The starting design is a nanobody that rests its three CDR loops and part of its framework against a Rieske domain-containing protein from Streptomycetaceae.

Target sequence: MGSIGTARLLICNGGESALELTVEPWAETHQLLPKQTWVVVTHSPAADGSWSGTLRKNQPLQVDHRPESITVWVNGNCFHLSDADENVIDSADWHCPAQGAFS

Starting nanobody: QVQLVESGGGLVQAGGSLRLSCAASGFTHPIWFVRWYRQAPGKEREWVAAINWDTGITYYADSVKGRFTISRDNAKNTVYLQMNSLKPEDTAVYYCNVISIDSYGNPQEYWGQGTQVTVSA

This is the structural model for those sequences.
């Protein structure tokens, strides 16, 4: 009760070539090197933590893969990008309800 | 057939304001995001702002945050970019970009022809 609506996506590059990882709609592009594992986190904009009313039937995230790239489409109001050890790589939108105050 | 029509560009003095419009028509699949990009001469196209069509959530590049406002009129399938406190650095061709979702769940991307914004010192 009172939980923040959190969605978490773990992405591994198990191949031998770098993948361009883009977080939309912010157009934030990074290189995911071979054997790297990154985590994308986003939070629901709704006060009750729900994902209701999103186009993809309450989907927080959509992943589109192409041969040399991955695009993560985010329905939340923020994104947080970290490695597997929770070291921060990037984030956007400091109005995020979980920024520093939530877990 | 899908059409995106930008309007509202022009010449303005620094500190001034302009309002860009993007009228979308011909979409047979739901619109997911509408975005504004810009491209200055000799530079790469850069993202400026976005709006999630369903949720109404808005997103801004750091360079325009606090000065630009993206908004929508769902009844007209039109998105606006209100640009205040314009700077010479904002001079660019501004492009409307739409992401729709086809029946297979794949995002489909559409671009407008662009509208010129020129901010004089």
């Amino acid at each position: 009760m009172g939980s923040i609506g959190t969605a978490r996506l773990l992405i591994c590059n198990g191949g031998e070539s770098a993948l361009e990882l883009t977080v939309e709609p912010w157009a934030e592009t990074h290189q995911l090197l071979p054997k790297q594992t990154w985590v994308v986190v986003t939070h629901s904009p709704a006060a009750d933590g729900s994902w209701s009313g999103t186009l993809r039937k309450n989907q927080p995230l959509q992943v589109d893969h192409r041969p040399e790239s991955i695009t993560v489409w985010v329905n939340g109001n923020c994104f947080h990008l970290s490695d597997a050890d929770e070291n921060v790589i990037d984030s956007a939108d400091w109005h995020c309800p979980a920024q520093g105050a939530f877990s | 057939q899908v059409q995106l029509v930008e309007s509202g560009g022009g010449l303005v003095q620094a500190g001034g304001s302009l309002r860009l419009s993007c009228a979308a028509s011909g979409f047979t699949h739901p619109i997911w995001f509408v975005r504004w990009y810009r491209q200055a001469p000799g530079k790469e196209r850069e993202w400026v702002a976005a709006i999630n069509w369903d949720t109404g959530i808005t997103y801004y590049a750091d360079s325009v945050k606090g000065r630009f406002t993206i908004s929508r009129d769902n009844a007209k399938n039109t998105v606006y970019l209100q640009m205040n406190s314009l700077k010479p650095e904002d001079t660019a061709v501004y492009y409307c970009n739409v992401i729709s979702i086809d029946s297979y769940g794949n995002p489909q991307e559409y671009w407008g022809q662009g509208t010129q914004v020129t901010v004089s010192a």

Residues are numbered sequentially along each chain, not by an antibody scheme. All structures and binding outcomes here are computed rather than measured.

The binder's CDR1 lies across the target's Leu55, Trp73 and Pro25. CDR2 meets the target's loop from Asn75 to Asn77, while CDR3 reaches its Arg56, Gln62 and Asp64. Each trial makes replacements in the baseline, the best design so far.

Trial 1. The binder's His29 in CDR1 has no steady target contact, and Ile99 in CDR3 packs against the target's Trp73. True or false: H29D/I99T would outperform the baseline?

Prediction: True, it would outperform it, and both replacements are carried forward. Asp29 makes no steady contact, and the smaller, more polar Thr99 still meets Trp73. The binder's Arg35 gains packing on the target's Pro25, while its Ile101 loses the target's Arg56. These shifts do not clearly explain the gain, and neither replacement can be credited alone.

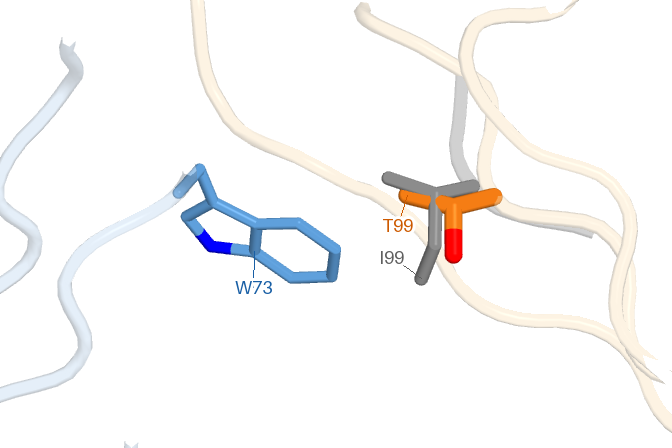
I99T beside the target's Trp73, with the old side chain gray, the new one orange and target residues blue. In every panel, a dashed line is a polar contact in that particular model; the description keeps to bonds found in a majority of the models.

Trial 2. The binder's Trp32 in CDR1 packs against the target's Leu55, Gln62, Trp73 and Asn75, and hydrogen-bonds to Asn75. Tyr104 in CDR3 only grazes the target's Arg56. Would W32F/Y104L be a stronger or a weaker candidate?

Prediction: Much weaker, it seems, with no reliable bound arrangement. Phenylalanine is smaller than tryptophan and cannot donate a side-chain hydrogen bond, which makes W32F the likelier cause, though the pair is tested together.

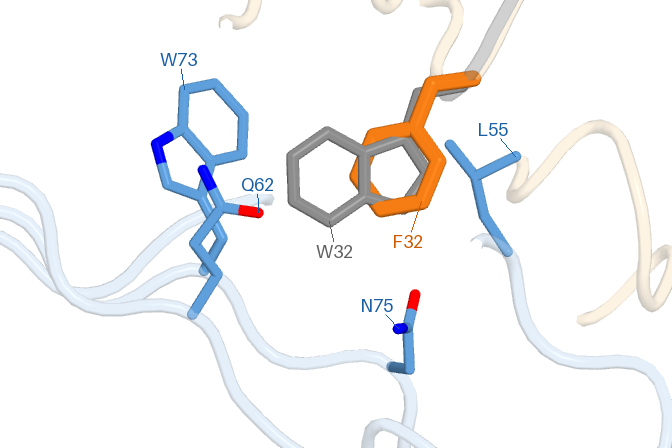
W32F laid onto the earlier pose, with the target's Leu55, Gln62, Trp73 and Asn75.

Trial 3. Now only Trp32 changes, the binder residue spanning the target's Leu55, Gln62, Trp73 and Asn75. True or false: W32Y strengthens binding?

Prediction: False; modelled binding gets far weaker, and the nanobody cannot be placed with confidence. Tyrosine is aromatic and can donate a hydrogen bond, so the site probably needs the particular breadth and geometry of tryptophan's double ring.

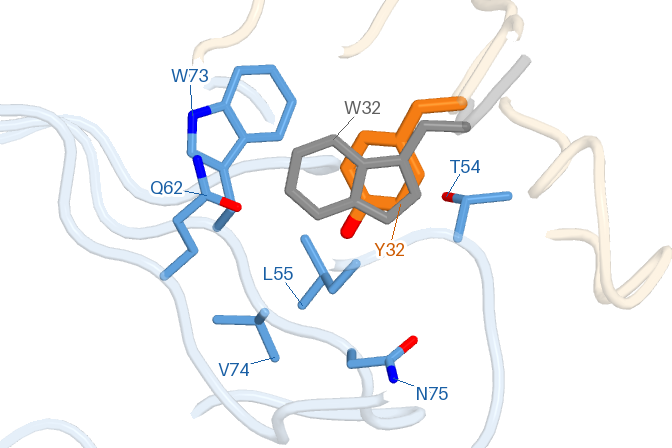
W32Y with the target's Thr54, Leu55, Gln62, Trp73, Val74 and Asn75.

Trial 4. The binder's Val34 in CDR1 has no lasting contact with the target. Is binding impaired by V34I?

Prediction: No, it is expected to be preserved, and the baseline stands. Ile34 also stays off the target, although neighboring Arg35 gains a hydrogen bond to the backbone of the target's Pro25. An extra carbon away from the interface apparently matters little.

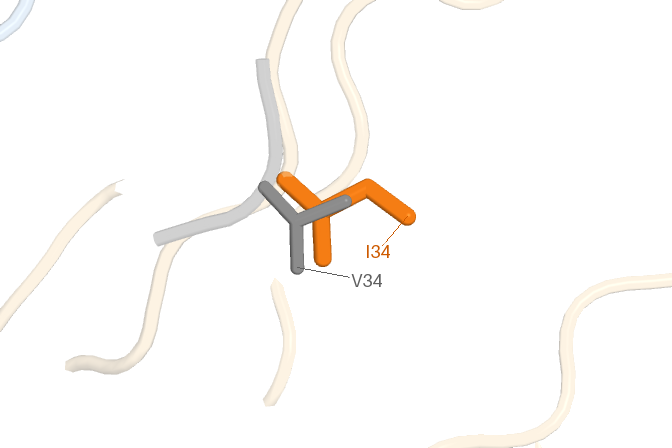
V34I, with no target residue close enough to be drawn.

Trial 5. The binder's Asp54 in CDR2 packs against the target's Leu55 and hydrogen-bonds to its backbone. Glu109 in CDR3 lies near the target's Glu24, which is also negative. What is the impact of D54L/E109V?

Prediction: Computed binding strength decreases sharply, and no dependable pose emerges. Any relief of charge repulsion is evidently not enough. Leucine may be too bulky at 54, or valine may disturb CDR3; this trial cannot separate the two.

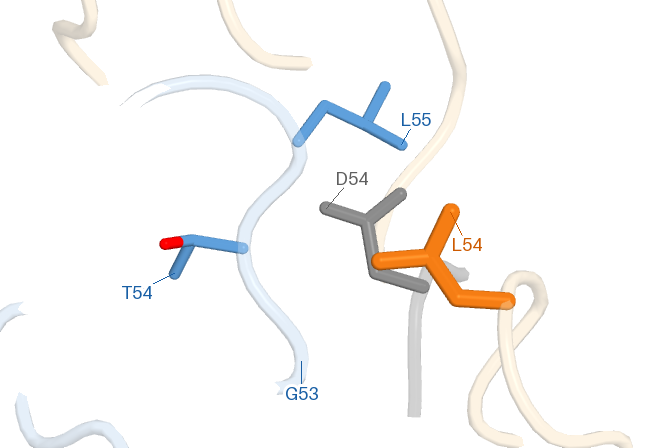
D54L with the target's Gly53, Thr54 and Leu55.

Trial 6. The binder's Tyr59 in CDR2 lies against the target's Pro25 and Trp26 and hydrogen-bonds to its Gly76 backbone. Thr99 in CDR3 touches the target's Trp73. True or false: Y59L/T99R would outperform the baseline?

Prediction: False, it would underperform badly, with its placement left uncertain. Leucine lacks tyrosine's ring and hydroxyl, and a long, charged arginine may crowd Trp73. Either could be responsible.

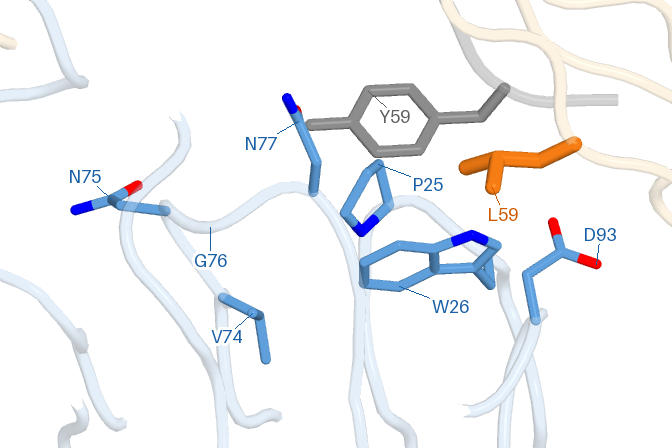
Y59L with the target's Pro25, Trp26, Val74, Asn75, Gly76, Asn77 and Asp93.

Trial 7. In the binder's CDR2, Ile57 touches the target's Pro45 and Asn77, and Tyr59 meets its Pro25, Trp26 and Gly76. In CDR3, the backbone of Gly105 hydrogen-bonds to the target's Gln62. Would I57L/Y59N/G105A be a stronger or a weaker candidate?

Prediction: Far weaker, it seems, again without a trustworthy pose. Asparagine can form hydrogen bonds but lacks tyrosine's reach and flat surface. Losing Tyr59 is a plausible cause, though the other replacements may contribute.

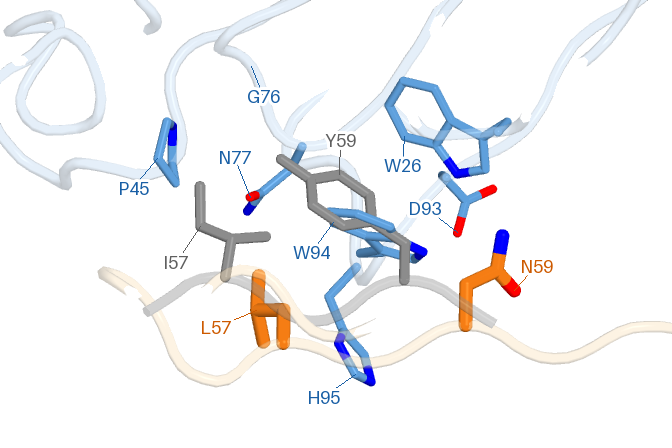
Y59N and I57L with the target's Trp26, Pro45, Gly76, Asn77, Asp93, Trp94 and His95.

Trial 8. The binder's Phe33 in CDR1 packs against the target's Pro25 and Trp73. True or false: F33Y strengthens binding?

Prediction: False; modelled binding gets weaker. Tyr33 keeps that packing and adds a hydrogen bond to the target's Val74 backbone. However, the binder's Trp32 stops packing on the target's Asn75, and its Arg35 on Pro25. Making room for the hydroxyl seems to cost more than the new bond returns.

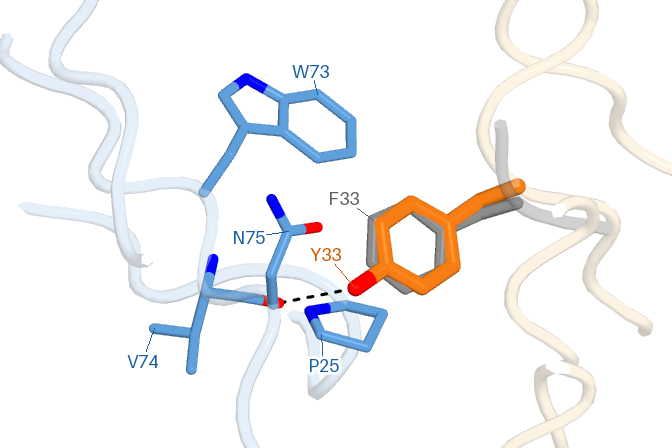
F33Y with the target's Pro25, Trp73, Val74 and Asn75.

Trial 9. The binder's Arg35 in CDR1 forms a salt bridge with the target's Glu24 and packs against its Pro25 and Trp73. Is binding impaired by R35S?

Prediction: No, it is expected to be preserved, and the baseline keeps Arg35. Ser35 makes no steady target contact, so the arginine appears to add little overall. Perhaps the salt bridge only repays the cost of taking charged groups out of water.

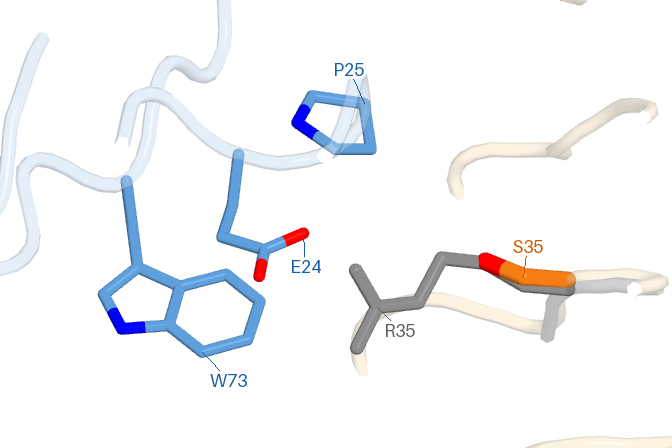
R35S with the target's Glu24, Pro25 and Trp73.

Trial 10. The binder's Asp54 touches the target's Leu55 and hydrogen-bonds to its backbone. What is the impact of D54V?

Prediction: Computed binding strength is about the same, so the baseline stays. Val54 gives up the hydrogen bond and packs against the target's Thr54 and Leu55. Nonpolar contact may offset the lost bond.

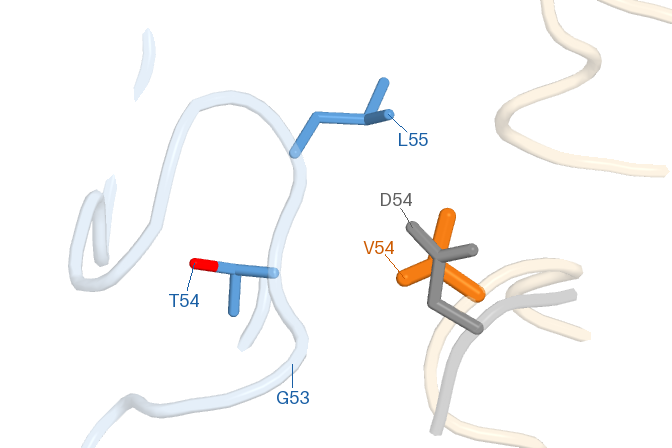
D54V with the target's Gly53, Thr54 and Leu55.

Trial 11. In the binder's CDR3, Ile101 packs against the target's Leu55, the Gly105 backbone bonds to its Gln62, and Asn106 has no steady contact. True or false: I101L/G105D/N106R would outperform the baseline?

Prediction: True, it would outperform it, and all three replacements join the baseline. Leu101 stays on Leu55, and Arg106 finds no steady partner. Asp105 keeps the backbone bond while packing against the target's Arg56 and forming a salt bridge with it. That charge pairing is a likely contributor, although no trial isolates it.

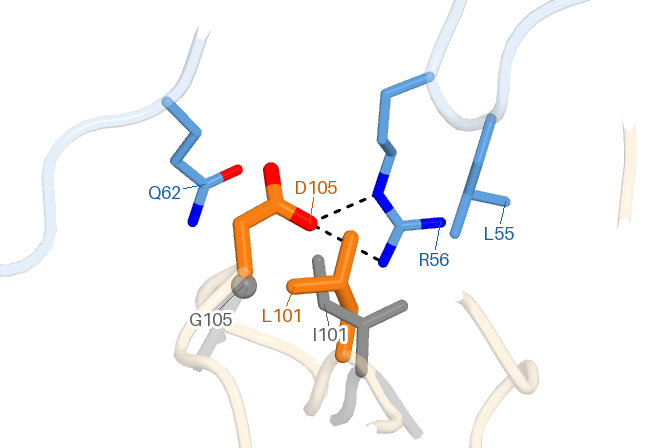
I101L and G105D with the target's Leu55, Arg56 and Gln62.

Trial 12. The binder's Leu101 in CDR3 rests on the target's Leu55. Would L101N be a stronger or a weaker candidate?

Prediction: Weaker, it seems. Asn101 hydrogen-bonds to the target's Arg56 but leaves Leu55. The polar bond apparently does not make up for the lost hydrophobic contact.

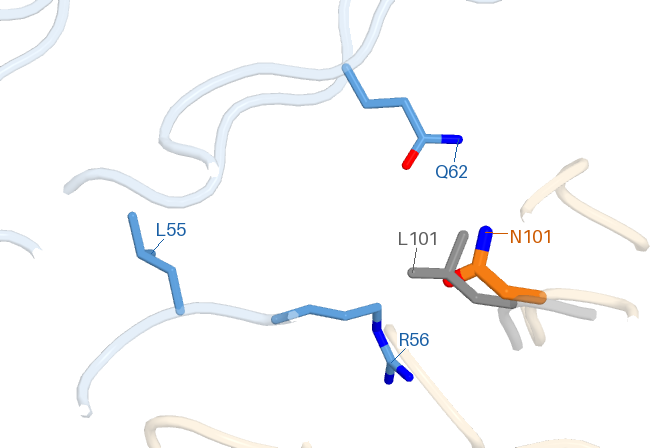
L101N with the target's Leu55, Arg56 and Gln62.

Trial 13. The binder's Asp54 in CDR2 still packs on the target's Leu55 and bonds to its backbone. True or false: D54A strengthens binding?

Prediction: True, modelled binding improves, and Ala54 enters the baseline. It loses the hydrogen bond but still touches Leu55, and the binder's Leu101 gains packing on the target's Arg56. A small, uncharged side chain may let the surfaces settle together. That would fit valine's tie and the poor result with leucine, although those arose in an earlier baseline and leucine came with E109V.

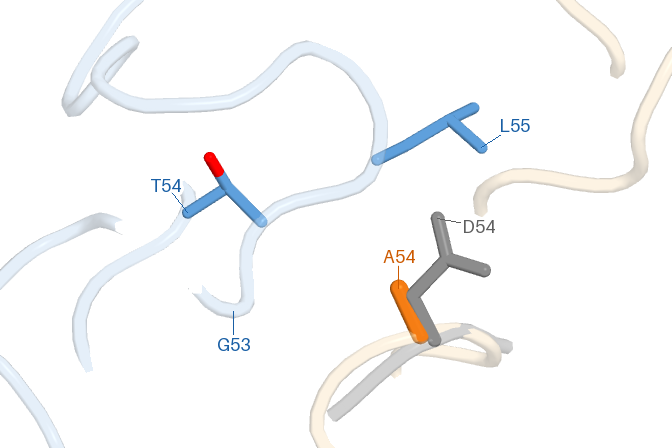
D54A with the target's Gly53, Thr54 and Leu55.

Trial 14. The binder's Pro30 in CDR1 touches the target's Leu55, and Phe33 its Pro25 and Trp73. Tyr59 packs on the target's Pro25, Trp26 and now Asn77, and bonds to its Gly76 backbone. Is binding impaired by P30I/F33S/Y59L?

Prediction: Yes, it is expected to be severely impaired, and no convincing complex forms. Removing both aromatic rings probably uncovers Pro25, while losing proline may loosen CDR1. The share of each replacement is unknown.

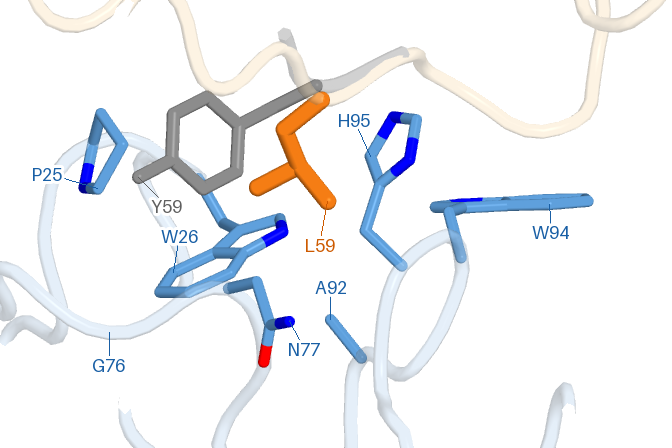
Y59L laid onto the earlier pose, with the target's Pro25, Trp26, Gly76, Asn77, Ala92, Trp94 and His95.

Trial 15. The binder's Leu101 now packs against the target's Leu55 and Arg56. What is the impact of L101Q?

Prediction: Computed binding strength decreases. Gln101 still touches Leu55 and hydrogen-bonds to the target's Gln62, but no longer packs on Arg56. As with asparagine, an amide seems to suit this patch less well than a nonpolar side chain.

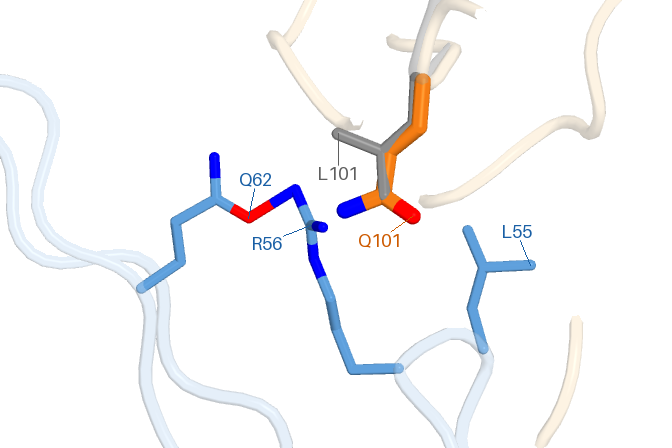
L101Q with the target's Leu55, Arg56 and Gln62.

Trial 16. The binder's Pro30 sits against the target's Leu55, and Asn52 in CDR2 hydrogen-bonds to the target's Asn75. True or false: P30W/N52Q would outperform the baseline?

Prediction: False, it would underperform. Trp30 still meets Leu55, Gln52 bonds to the Asn75 backbone, and the binder's framework Trp47 picks up packing on the target's Pro25. Yet the binder's Ala54 loses Leu55 and its Leu101 loses Arg56. One or both larger side chains may push those neighbors away.

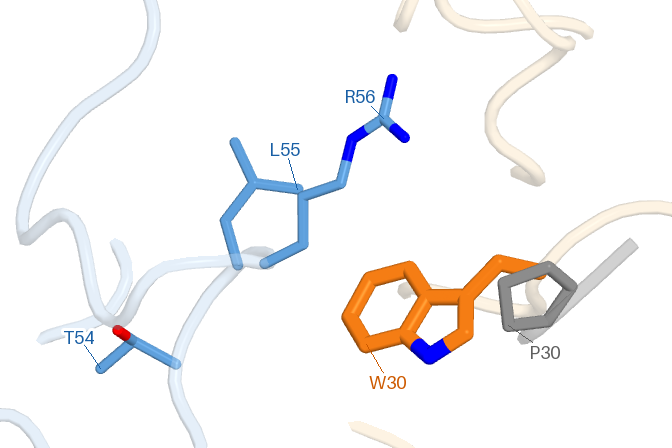
P30W with the target's Thr54, Leu55 and Arg56.

The best design overall comes from trial 13 and carries H29D/D54A/I99T/I101L/G105D/N106R. It has a confidently modelled interface and is predicted to bind far better than the start.

Final nanobody: QVQLVESGGGLVQAGGSLRLSCAASGFTDPIWFVRWYRQAPGKEREWVAAINWATGITYYADSVKGRFTISRDNAKNTVYLQMNSLKPEDTAVYYCNVTSLDSYDRPQEYWGQGTQVTVSA

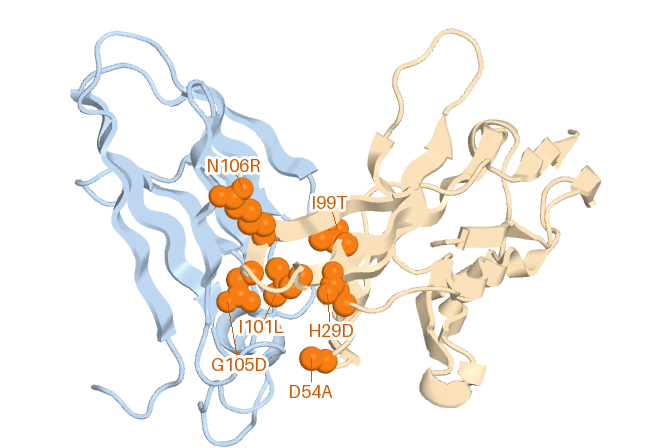
The whole final complex, with the target pale blue, the binder pale orange and side chains that differ from the start as orange spheres.

For this target, the predictions favor an aromatic core on the binder: tryptophan at 32 across the target's Leu55, Gln62, Trp73 and Asn75, and phenylalanine at 33 on its Pro25 and Trp73. Tyrosine at 59, against the target's Pro25, Trp26 and Gly76, also looks worth keeping, although it is only ever replaced alongside other residues.

Around the target's Leu55, they favor a small alanine at binder position 54 and a nonpolar leucine at 101. Aspartate at 105 facing the target's Arg56, and threonine at 99 beside its Trp73, both belong to favorable combinations. The binder's Arg35 salt bridge appears dispensable.

The predictions argue against smaller rings at 32, amides at 101 and, less certainly, extra bulk at 30, 52 or 54. Above all, they discourage trading packing for a new hydrogen bond, an exchange that lowers predicted binding at both 33 and 101.